# Mutating a nanobody against a bacterial ABC transporter subunit

The binder covers a patch of the target where an exposed strand runs between a flexible-looking loop and a helical face rich in leucine, valine and alanine. The target is the ATP-binding protein of a bacterial ABC transporter. The binder is a 120-residue nanobody that meets it mostly through the CDR3 loop and nearby framework.

Target sequence: MKAVPPASRKERSAVIQARDLGAGYGPRAVLAKLSFDLPWRRASVVLGPGGSGKSTLLRALVNDRLGDGADFWVRGQLTLPVSAQAVVPQGRPAESRTLGELLGPDARQTLESVWACAPAAAVRLDRLRERPVALLPEGLWRLALLTVAIANKAPLVLLDEPEVGLSGDGVRWLARRLLMLRAERTVVLVTQHLPLARMVADHVLLLDEGMLVDQAPPRHFFDEPELRRHTC

Starting nanobody: QVQLQESGGGLVQAGGSLRLSCAASGSLFSNNVMGWYRQAPGKQRELVAAIKSSGSTEYANSVKGRFTISRDNAANTVYLQMNSLKPEDTAVYYCNVRDNLPGGLFINYWGQGTQVTVSS

Backbone model:
């Protein structure tokens, strides 16, 4: 297999741009009219309370209508710099395949490479690689899926609350990995975990009730007491 | 890592036909969806046609009856036969593969696009 050349300069210089972006399901509008730019090769964090539309925004950003989502619609303008997108969702999979099967014949090498910044994560997951992903300990199945996403080398990685269920050590491993990832690729992270967001964000979007309330560098959001109440 | 290679685009007169193909290199999970999107200047990328690994198909209303999507699962290749082409079909056509895992993890692959131009 020959490697595909990197995306054209035009594709990489086209930041993710949304203008009057709306999305919803059938008659239910979830996102109103959102306009924003997400910087290339940086980590953008989407904050907001439950029900604010964060997961729907991730789905709209991939502009993916091939999934089994009934009645999902997107309107407005969205510019995407994509050759691939890896999407790591919230829910525990009903996946019967083992971590080893998902990672392939080089599973140990893949784990060691992805988690070089946190070798304990590689060791823990490697010991569990013959277990079905659905039966991995809470949180560890998320790191397993993240491993697959990172190994894909997609220039855009989208993560929907990847920290849920992780121990303190697990969140630390995740944060270290995301800090490395944001230097190499474009990352969009949906989370309510303020410490994680503070550690990894280069840019913040604040959603509330399907509307973009604010967008700014992280210092604007994490030093404001009112903002913290809104995001928790 | 999966890479997509499109071919078959070009310039054609209205009423003519083109056949696009897209081969996916690398391994895919058994539950995947292949498809074609298009993007005309100043417009959002829109779904044209999709086909599941089961063979189930979906088409945009604007192309029903004129375009046919098919796939070769052994070759991981998707095809779009475009008949009765109209100037409004002019766009960059992108191959897309959504490779699914249960529980919602998916990897969404895009080709680099191939230009289709329909002259009047």
């Amino acid at each position: 297999m020959k490697a595909v050349p990197p995306a054209s300069r035009k594709e990489r210089s086209a930041v993710i741009q949304a203008r009057d972006l709306g999305a919803g399901y059938g008659p239910r509008a979830v996102l109103a009219k959102l306009s924003f730019d997400l910087p290339w090769r940086r980590a953008s964090v989407v904050l907001g309370p439950g029900g604010s539309g964060k997961s729907t925004l991730l789905r709209a950003l991939v502009n993916d209508r091939l999934g089994d989502g009934a009645d999902f619609w997107v309107r407005g303008q969205l510019t995407l710099p994509v050759s691939a997108q890896a999407v790591v969702p919230q829910g525990r999979p009903a996946e019967s395949r083992t971590l080893g099967e998902l990672l392939g014949p080089d599973a140990r090498q893949t784990l060691e490479s992805v988690w070089a910044c946190a070798p304990a994560a590689a060791v823990r997951l490697d010991r569990l690689r013959e277990r079905p992903v659905a039966l991995l300990p809470e949180g560890l199945w998320r790191l397993a899926l993240l491993t697959v996403a990172i190994a894909n080398k997609a220039p855009l990685v989208l993560l929907d609350e990847p920290e849920v269920g992780l121990s303190g050590d697990g969140v630390r491993w995740l944060a270290r990995r995301l800090l490395m990832l944001r230097a190499e690729r474009t990352v969009v992270l949906v989370t309510q975990h303020l410490p994680l967001a503070r550690m990894v964000a280069d840019h913040v979007l604040l959603l509330d009730e399907g509307m973009l309330v604010d967008q700014a560098p992280p210092r604007h959001f994490f030093d404001e007491p009112e903002l913290r109440r809104h995001t928790c | 890592q999966v890479q997509l290679q499109e071919s078959g685009g070009g310039l054609v007169q209205a009423g003519g036909s083109l056949r696009l193909s897209c081969a996916a290199s690398g391994s895919l999970f058994s539950n995947n969806v292949m498809g074609w999107y298009r993007q005309a200047p100043g417009k959002q990328r829109e779904l044209v046609a999709a086909i599941k690994s089961s063979g189930s198909t979906e088409y945009a209303n604007s192309v029903k009856g004129r375009f046919t999507i098919s796939r070769d699962n052994a070759a991981n290749t998707v095809y779009l036969q475009m008949n009765s082409l109209k100037p409004e079909d002019t766009a960059v056509y992108y191959c897309n593969v959504r490779d699914n895992l249960p529980g919602g993890l998916f990897i969404n692959y895009w080709g680099q696009g191939t230009q289709v131009t329909v002259s009047s």

Residues are numbered sequentially along each chain, without an antibody numbering scheme. Nothing here is measured: every structure and every effect on binding comes from a model. Each variant is compared with the parent sequence, meaning the best design so far.

## 1. N108E

Does N108E improve predicted affinity? Binder Asn108, in CDR3, rests against target Gln85, and their backbones hydrogen-bond.

Result: No, predicted affinity drops sharply. The model finds no reliable pose. Glutamate keeps the same backbone, so its extra length or charge is the likely problem.

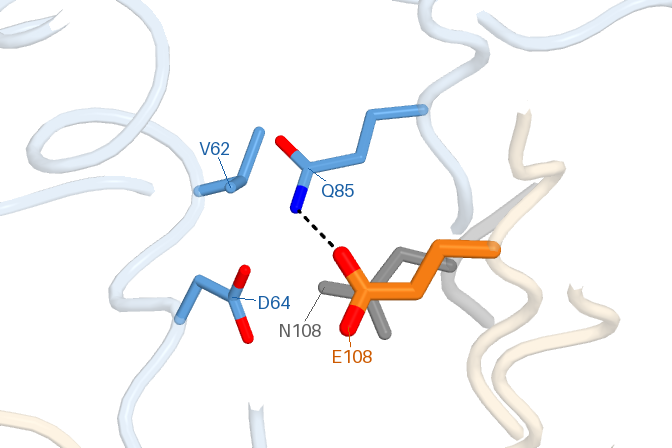
N108E near target Val62, Asp64 and Gln85, with the old side chain gray, the new one orange and target residues blue. Dashes in these pictures mark polar contacts in a single prediction; only those that persist from model to model count as bonds in the text.

## 2. R98Y

Is R98Y favourable for binding? Binder Arg98, in CDR3, forms a salt bridge with target Asp64 and leans on Leu66.

Result: Unfavourable, the model predicts. Tyrosine hydrogen-bonds to target Asp64 and touches Gly67, while binder Tyr37 loses its bond to the backbone of target Arg65. A neutral hydroxyl is probably a poor substitute for the charge pairing.

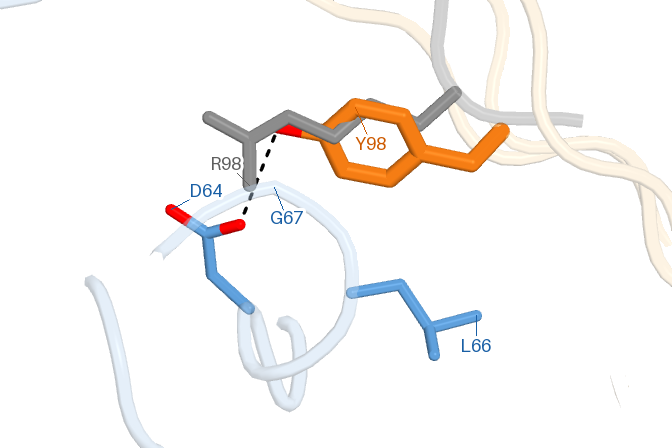
R98Y with target Asp64, Leu66 and Gly67.

## 3. F29M + G103A

Does this pair tighten or loosen binding? Binder Phe29, in CDR1, lies against target Arg97 and Leu102. Gly103, in CDR3, skims the target loop from Pro89 to Pro93.

Result: Loosened, going by the prediction. Met29 finds no lasting partner, while Ala103 contacts target Glu95 and hydrogen-bonds to it through its own backbone. In the framework, Gln44 gains target Arg75 and Trp110 loses its packing on target Ser83. Either mutation could be responsible.

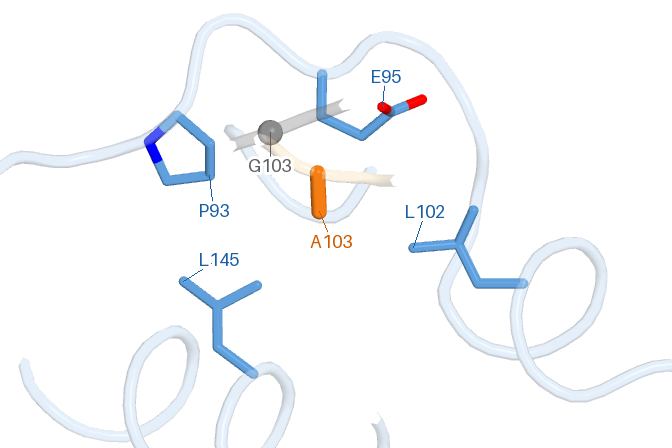
G103A with target Pro93, Glu95, Leu102 and Leu145, the old binder laid onto the new pose.

## 4. L101Y + F106K

Do these CDR3 mutations destabilize the complex? Binder Leu101 only grazes target Glu95 and Leu145. Phe106 sits against target Val62 and Val87, pairing backbones with the latter.

Result: Yes, the modelled association is much less stable. No convincing pose emerges. Placing a charged lysine against valines is a plausible cause, though the mutations are not separated here.

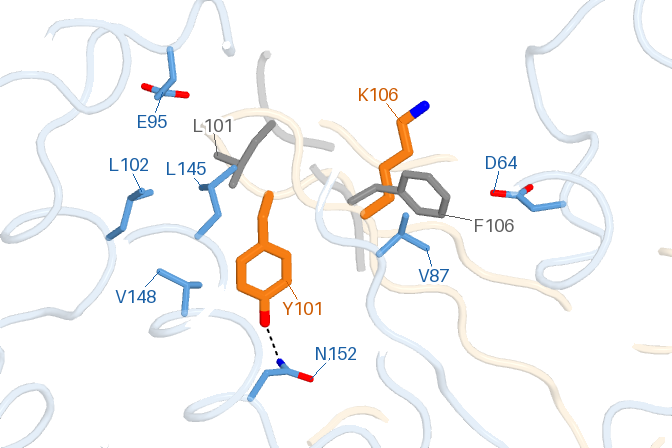
L101Y + F106K with target residues including Asp64, Val87, Leu145 and Val148.

## 5. G104L

Does G104L raise affinity in the model? Binder Gly104, in CDR3, lightly brushes target Val87 and Pro89.

Result: No, computed affinity falls steeply. The binder has no dependable placement. Glycine may be needed to fit a narrow space or to let the loop bend.

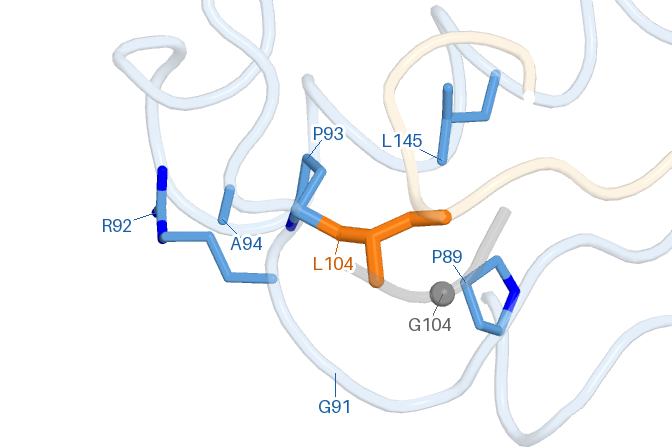
G104L beside target Pro89, Gly91, Arg92, Pro93 and Leu145.

## 6. I107P

Is I107P favourable or unfavourable? Binder Ile107 touches target Asn152 and lies between the CDR3 residues that pair with the target strand.

Result: Strongly unfavourable in the prediction. The pose becomes uncertain. Proline restricts the backbone and lacks an amide hydrogen, so it probably distorts this strand-like stretch.

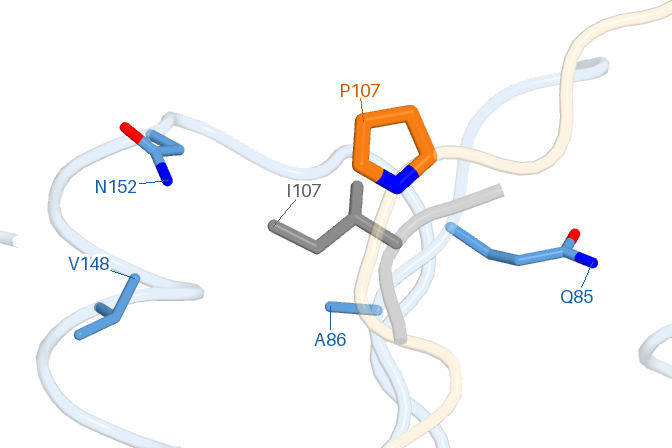
I107P with target Gln85, Ala86, Val148 and Asn152.

## 7. P102Y + G104V

Do these mutations tighten or loosen the grip? Binder Pro102, in CDR3, rests on target Ala94 and Glu95, while Gly104 passes lightly over target Val87 and Pro89.

Result: Loosened, as modelled. Again there is no trustworthy pose. The result fits the idea that position 104 dislikes bulk, but losing the rigid proline may also matter.

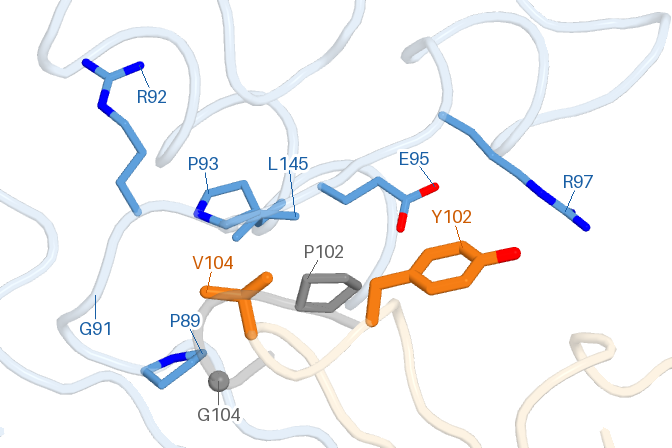
P102Y + G104V with target residues including Pro89, Pro93, Glu95 and Arg97.

## 8. F29Q

Does F29Q make the association less stable? The binder's Phe29 ring lies on target Arg97 and Leu102.

Result: No, it is predicted to become more stable, and F29Q joins the parent sequence. Gln29 only brushes target Arg97. The gains lie elsewhere: binder Tyr37 hydrogen-bonds to the backbone of target Asn63, Phe106 reaches target Asp64, and Trp110 hydrogen-bonds to target Gln85. Removing the ring may let the nanobody settle differently.

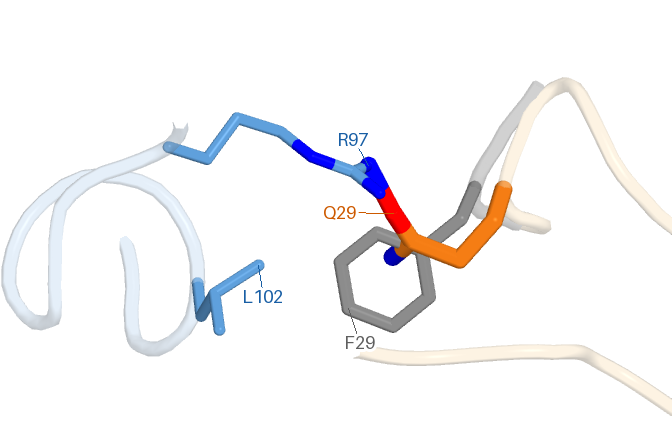
F29Q with target Arg97 and Leu102.

## 9. G103L + I107Y

Does this pair improve affinity? Binder Gly103 makes glancing contact with target Pro89 and Pro93, and Ile107 now rests on target Ala86 and Asn152.

Result: No, expected affinity is far lower. The model cannot place the binder with confidence. Both side chains grow, and either could crowd CDR3 away from the target.

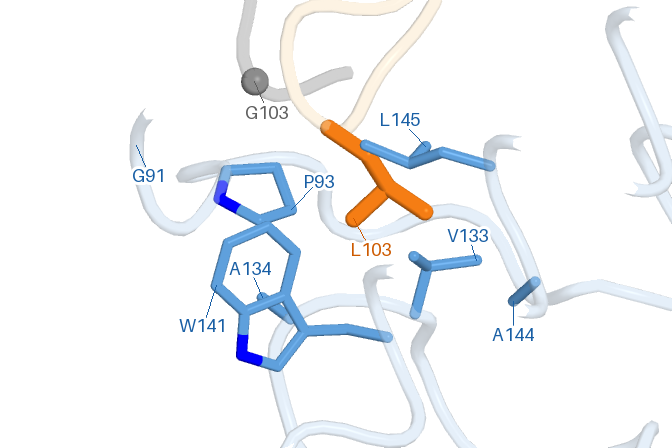
G103L near target Pro93, Val133, Trp141 and Leu145, the variant laid onto the earlier design's pose.

## 10. R98H + L105Y

Are these mutations favourable for binding? Binder Arg98 pairs with target Asp64 and lies along Leu66 and Gly67. Leu105, in CDR3, nestles among target Val88, Leu145 and Val148.

Result: Very unfavourable, by the calculation. No reliable pose remains. Histidine is short and mostly uncharged, and tyrosine may be too large for the hydrophobic pocket. Their effects cannot be separated.

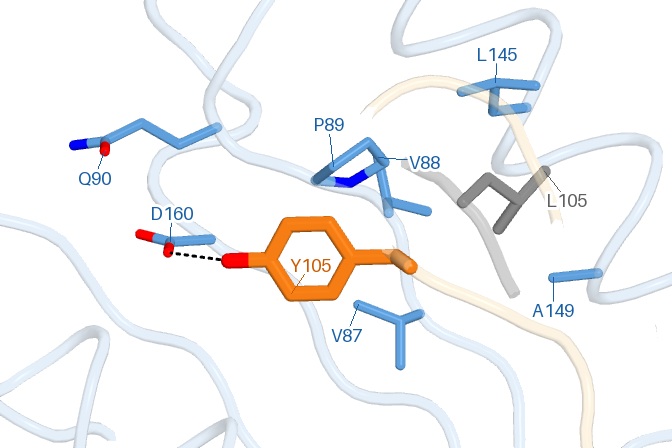
L105Y with target residues including Val88, Pro89, Leu145 and Ala149.

## 11. E58F + L105I

Is binding tightened or loosened by this pair? Binder Glu58, in CDR2, has no persistent target contact. Leu105 occupies the pocket of target Val88, Leu145 and Val148.

Result: Tightened, the model suggests, and both mutations enter the parent sequence. Ile105 keeps those partners and adds target Ala149, while binder Trp110 gains target Asn63. Phe58 makes no steady contact. A snugger pocket fit is plausible, but neither mutation can take sole credit.

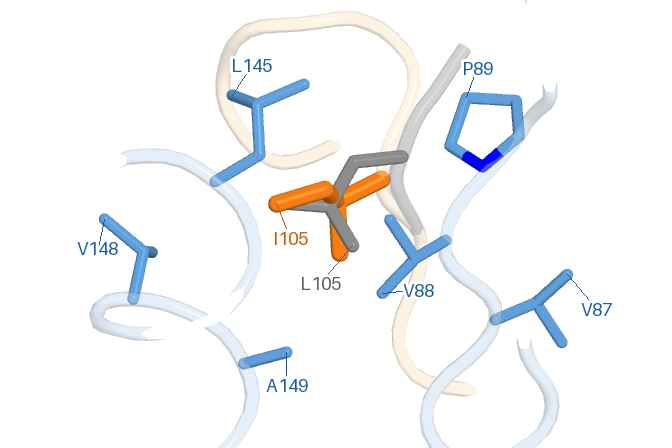
L105I with target residues including Val88, Leu145, Val148 and Ala149.

## 12. I105L + F106Y

Does this pair destabilize the complex? Binder Ile105 touches target Val88, Leu145, Val148 and Ala149. Phe106 contacts target Val62, Asp64 and Val87.

Result: Yes, predicted stability declines. Leu105 lacks the contacts with target Leu145 and Ala149, and binder Trp110 leaves target Asn63. Tyr106 keeps the backbone pairing and hydrogen-bonds to target Asp64, but loses Val62. That new bond may not repay the lost packing.

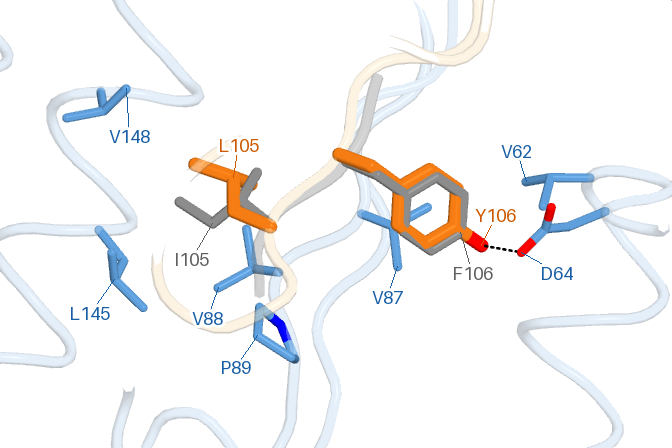
I105L + F106Y with target residues including Val62, Asp64, Val88 and Leu145.

## 13. N100D + F106Y

Does this combination improve affinity? Binder Asn100, in CDR3, has no steady target partner. Phe106 lies against target Val62, Asp64 and Val87.

Result: No, modelled affinity drops. Asp100 has no partner either, and Tyr106 again trades target Val62 for a hydrogen bond to Asp64. Binder Tyr37, Asn96 and Arg98 lose packing on target Arg65, Leu66 and Gly67, respectively, suggesting a looser hold on that loop.

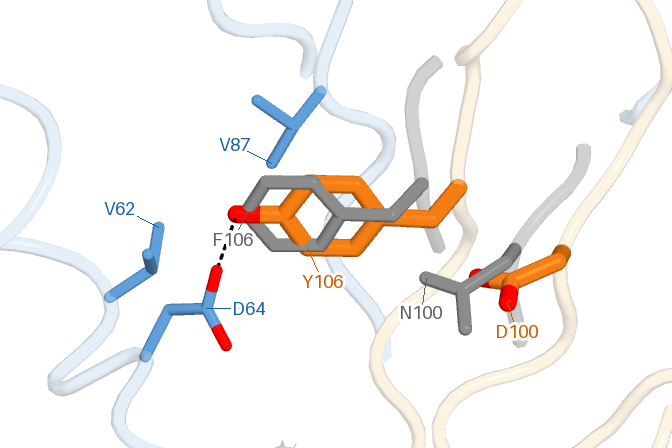
N100D + F106Y with target Val62, Asp64 and Val87.

## 14. N100D

Is N100D favourable on its own? It adds a negative charge where binder Asn100 makes no lasting target contact.

Result: Unfavourable, according to the model. Asp100 stays unengaged, yet binder Asn96 and Arg98 again lose packing on target Leu66 and Gly67. Binder Gln44 swaps target Arg75 for a hydrogen bond to the Leu78 backbone. The charge may disturb CDR3 indirectly, and it could account for the previous variant's decline too.

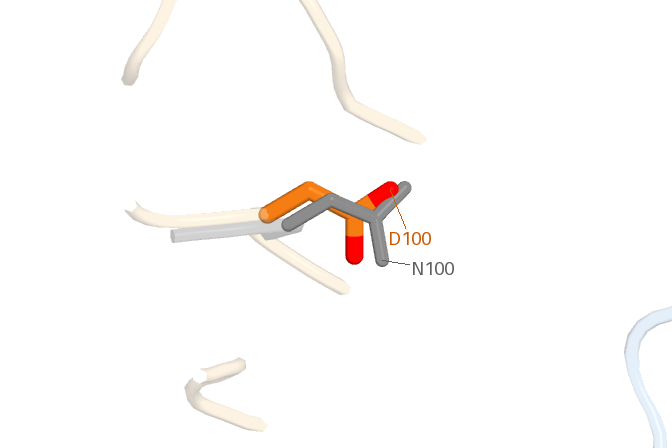
N100D, with no target residue close enough to be drawn.

## 15. N100D + I105L

Does this pair tighten or loosen binding? Binder Asn100 sits clear of the target, while Ile105 fills the pocket of target Val88, Leu145, Val148 and Ala149.

Result: Greatly loosened, in the prediction. Asp100 remains unpartnered, and Leu105 keeps only target Val88 and Val148. Binder Tyr37 loses packing on target Arg65, and Trp110 shifts from target Asn63 to Ser83. The drop exceeds that of N100D alone, so isoleucine seems preferable in this background.

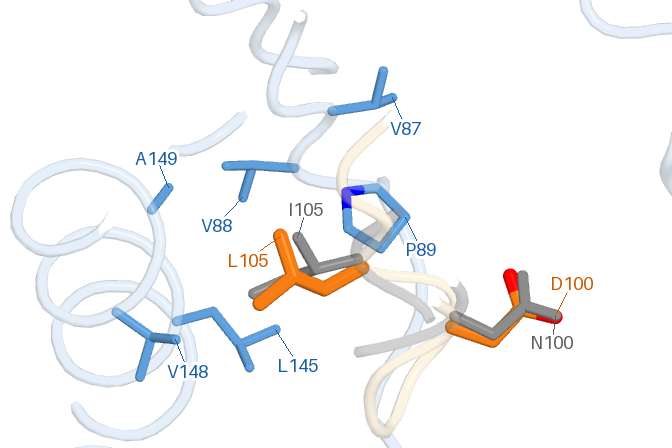
N100D + I105L with target residues including Val88, Leu145, Val148 and Ala149.

## 16. R98L + G103L

Do these mutations make the association less stable? Binder Arg98 holds target Asp64 by a salt bridge and touches Leu66 and Gly67. Gly103 skims target Pro89, Pro93, Glu95 and Leu145.

Result: Yes, computed stability falls a long way. Leu103 packs against target Pro93, Glu95, Leu102, Val133, Leu145 and Val148, but Leu98 merely grazes target Leu66. Binder Phe106 and Trp110 lose target Asp64 and Asn63, respectively. The new packing apparently cannot offset the missing salt bridge, and may itself displace the loop.

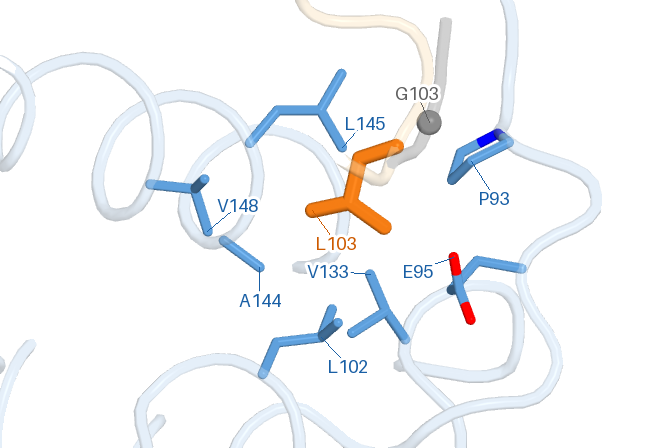
G103L with target residues including Pro93, Leu102, Val133 and Leu145.

## 17. L101Y + I105L

Does this pair improve affinity? Binder Leu101 now just brushes target Val148. Ile105 contacts that same valine, along with target Val88, Leu145 and Ala149.

Result: Yes, predicted affinity improves, and both mutations are kept. Tyr101 packs against target Val148, while Leu105 holds Val88 and Val148. Since the other variants carrying I105L lost ground, tyrosine is the likelier source of the gain, though it is never tested alone. This also points to F106K as the trouble in variant 4.

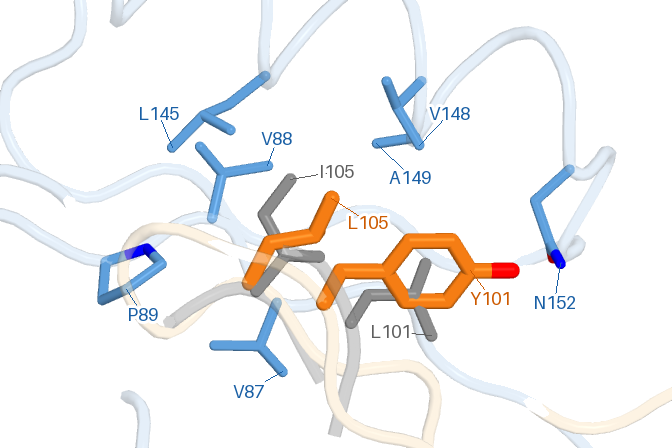
L101Y + I105L with target residues including Val88, Leu145, Val148 and Asn152.

## What this target wants from a binder

Variant 17 is the best design overall. It carries F29Q, E58F and L101Y, with position 105 back at leucine. It is predicted to bind far better than the starting nanobody, with a confidently modelled interface.

Final nanobody: QVQLQESGGGLVQAGGSLRLSCAASGSLQSNNVMGWYRQAPGKQRELVAAIKSSGSTFYANSVKGRFTISRDNAANTVYLQMNSLKPEDTAVYYCNVRDNYPGGLFINYWGQGTQVTVSS

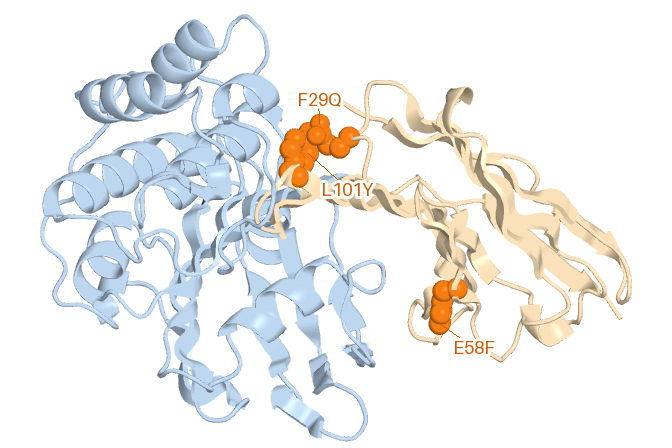
The final complex, with the target pale blue, the binder pale orange and side chains that differ from the start as orange spheres.

The predictions favor a CDR3 that runs along the target strand, with binder Phe106, Asn108 and Trp110 pairing backbones with target Val87, Gln85 and Ser83. They favor arginine at binder position 98 for target Asp64, with framework Tyr37 and Leu47 holding target Arg65 and Leu66.

On the hydrophobic face, the model prefers leucine or isoleucine at binder position 105 and, apparently, tyrosine at 101 against target Val148. Phenylalanine at 106 and isoleucine at 107 are worth keeping. Glutamine suits binder position 29, where it hydrogen-bonds to target Arg97 in the final model. Any contribution from Phe58 is unexplained by contacts.

The predictions argue against acidic residues at binder positions 100 and 108, proline at 107 and bulk at 104. Replacing Gly103 never helps, although it is only tried alongside other mutations. Extra local contacts appear worthwhile only when the strand pairing and salt bridge survive.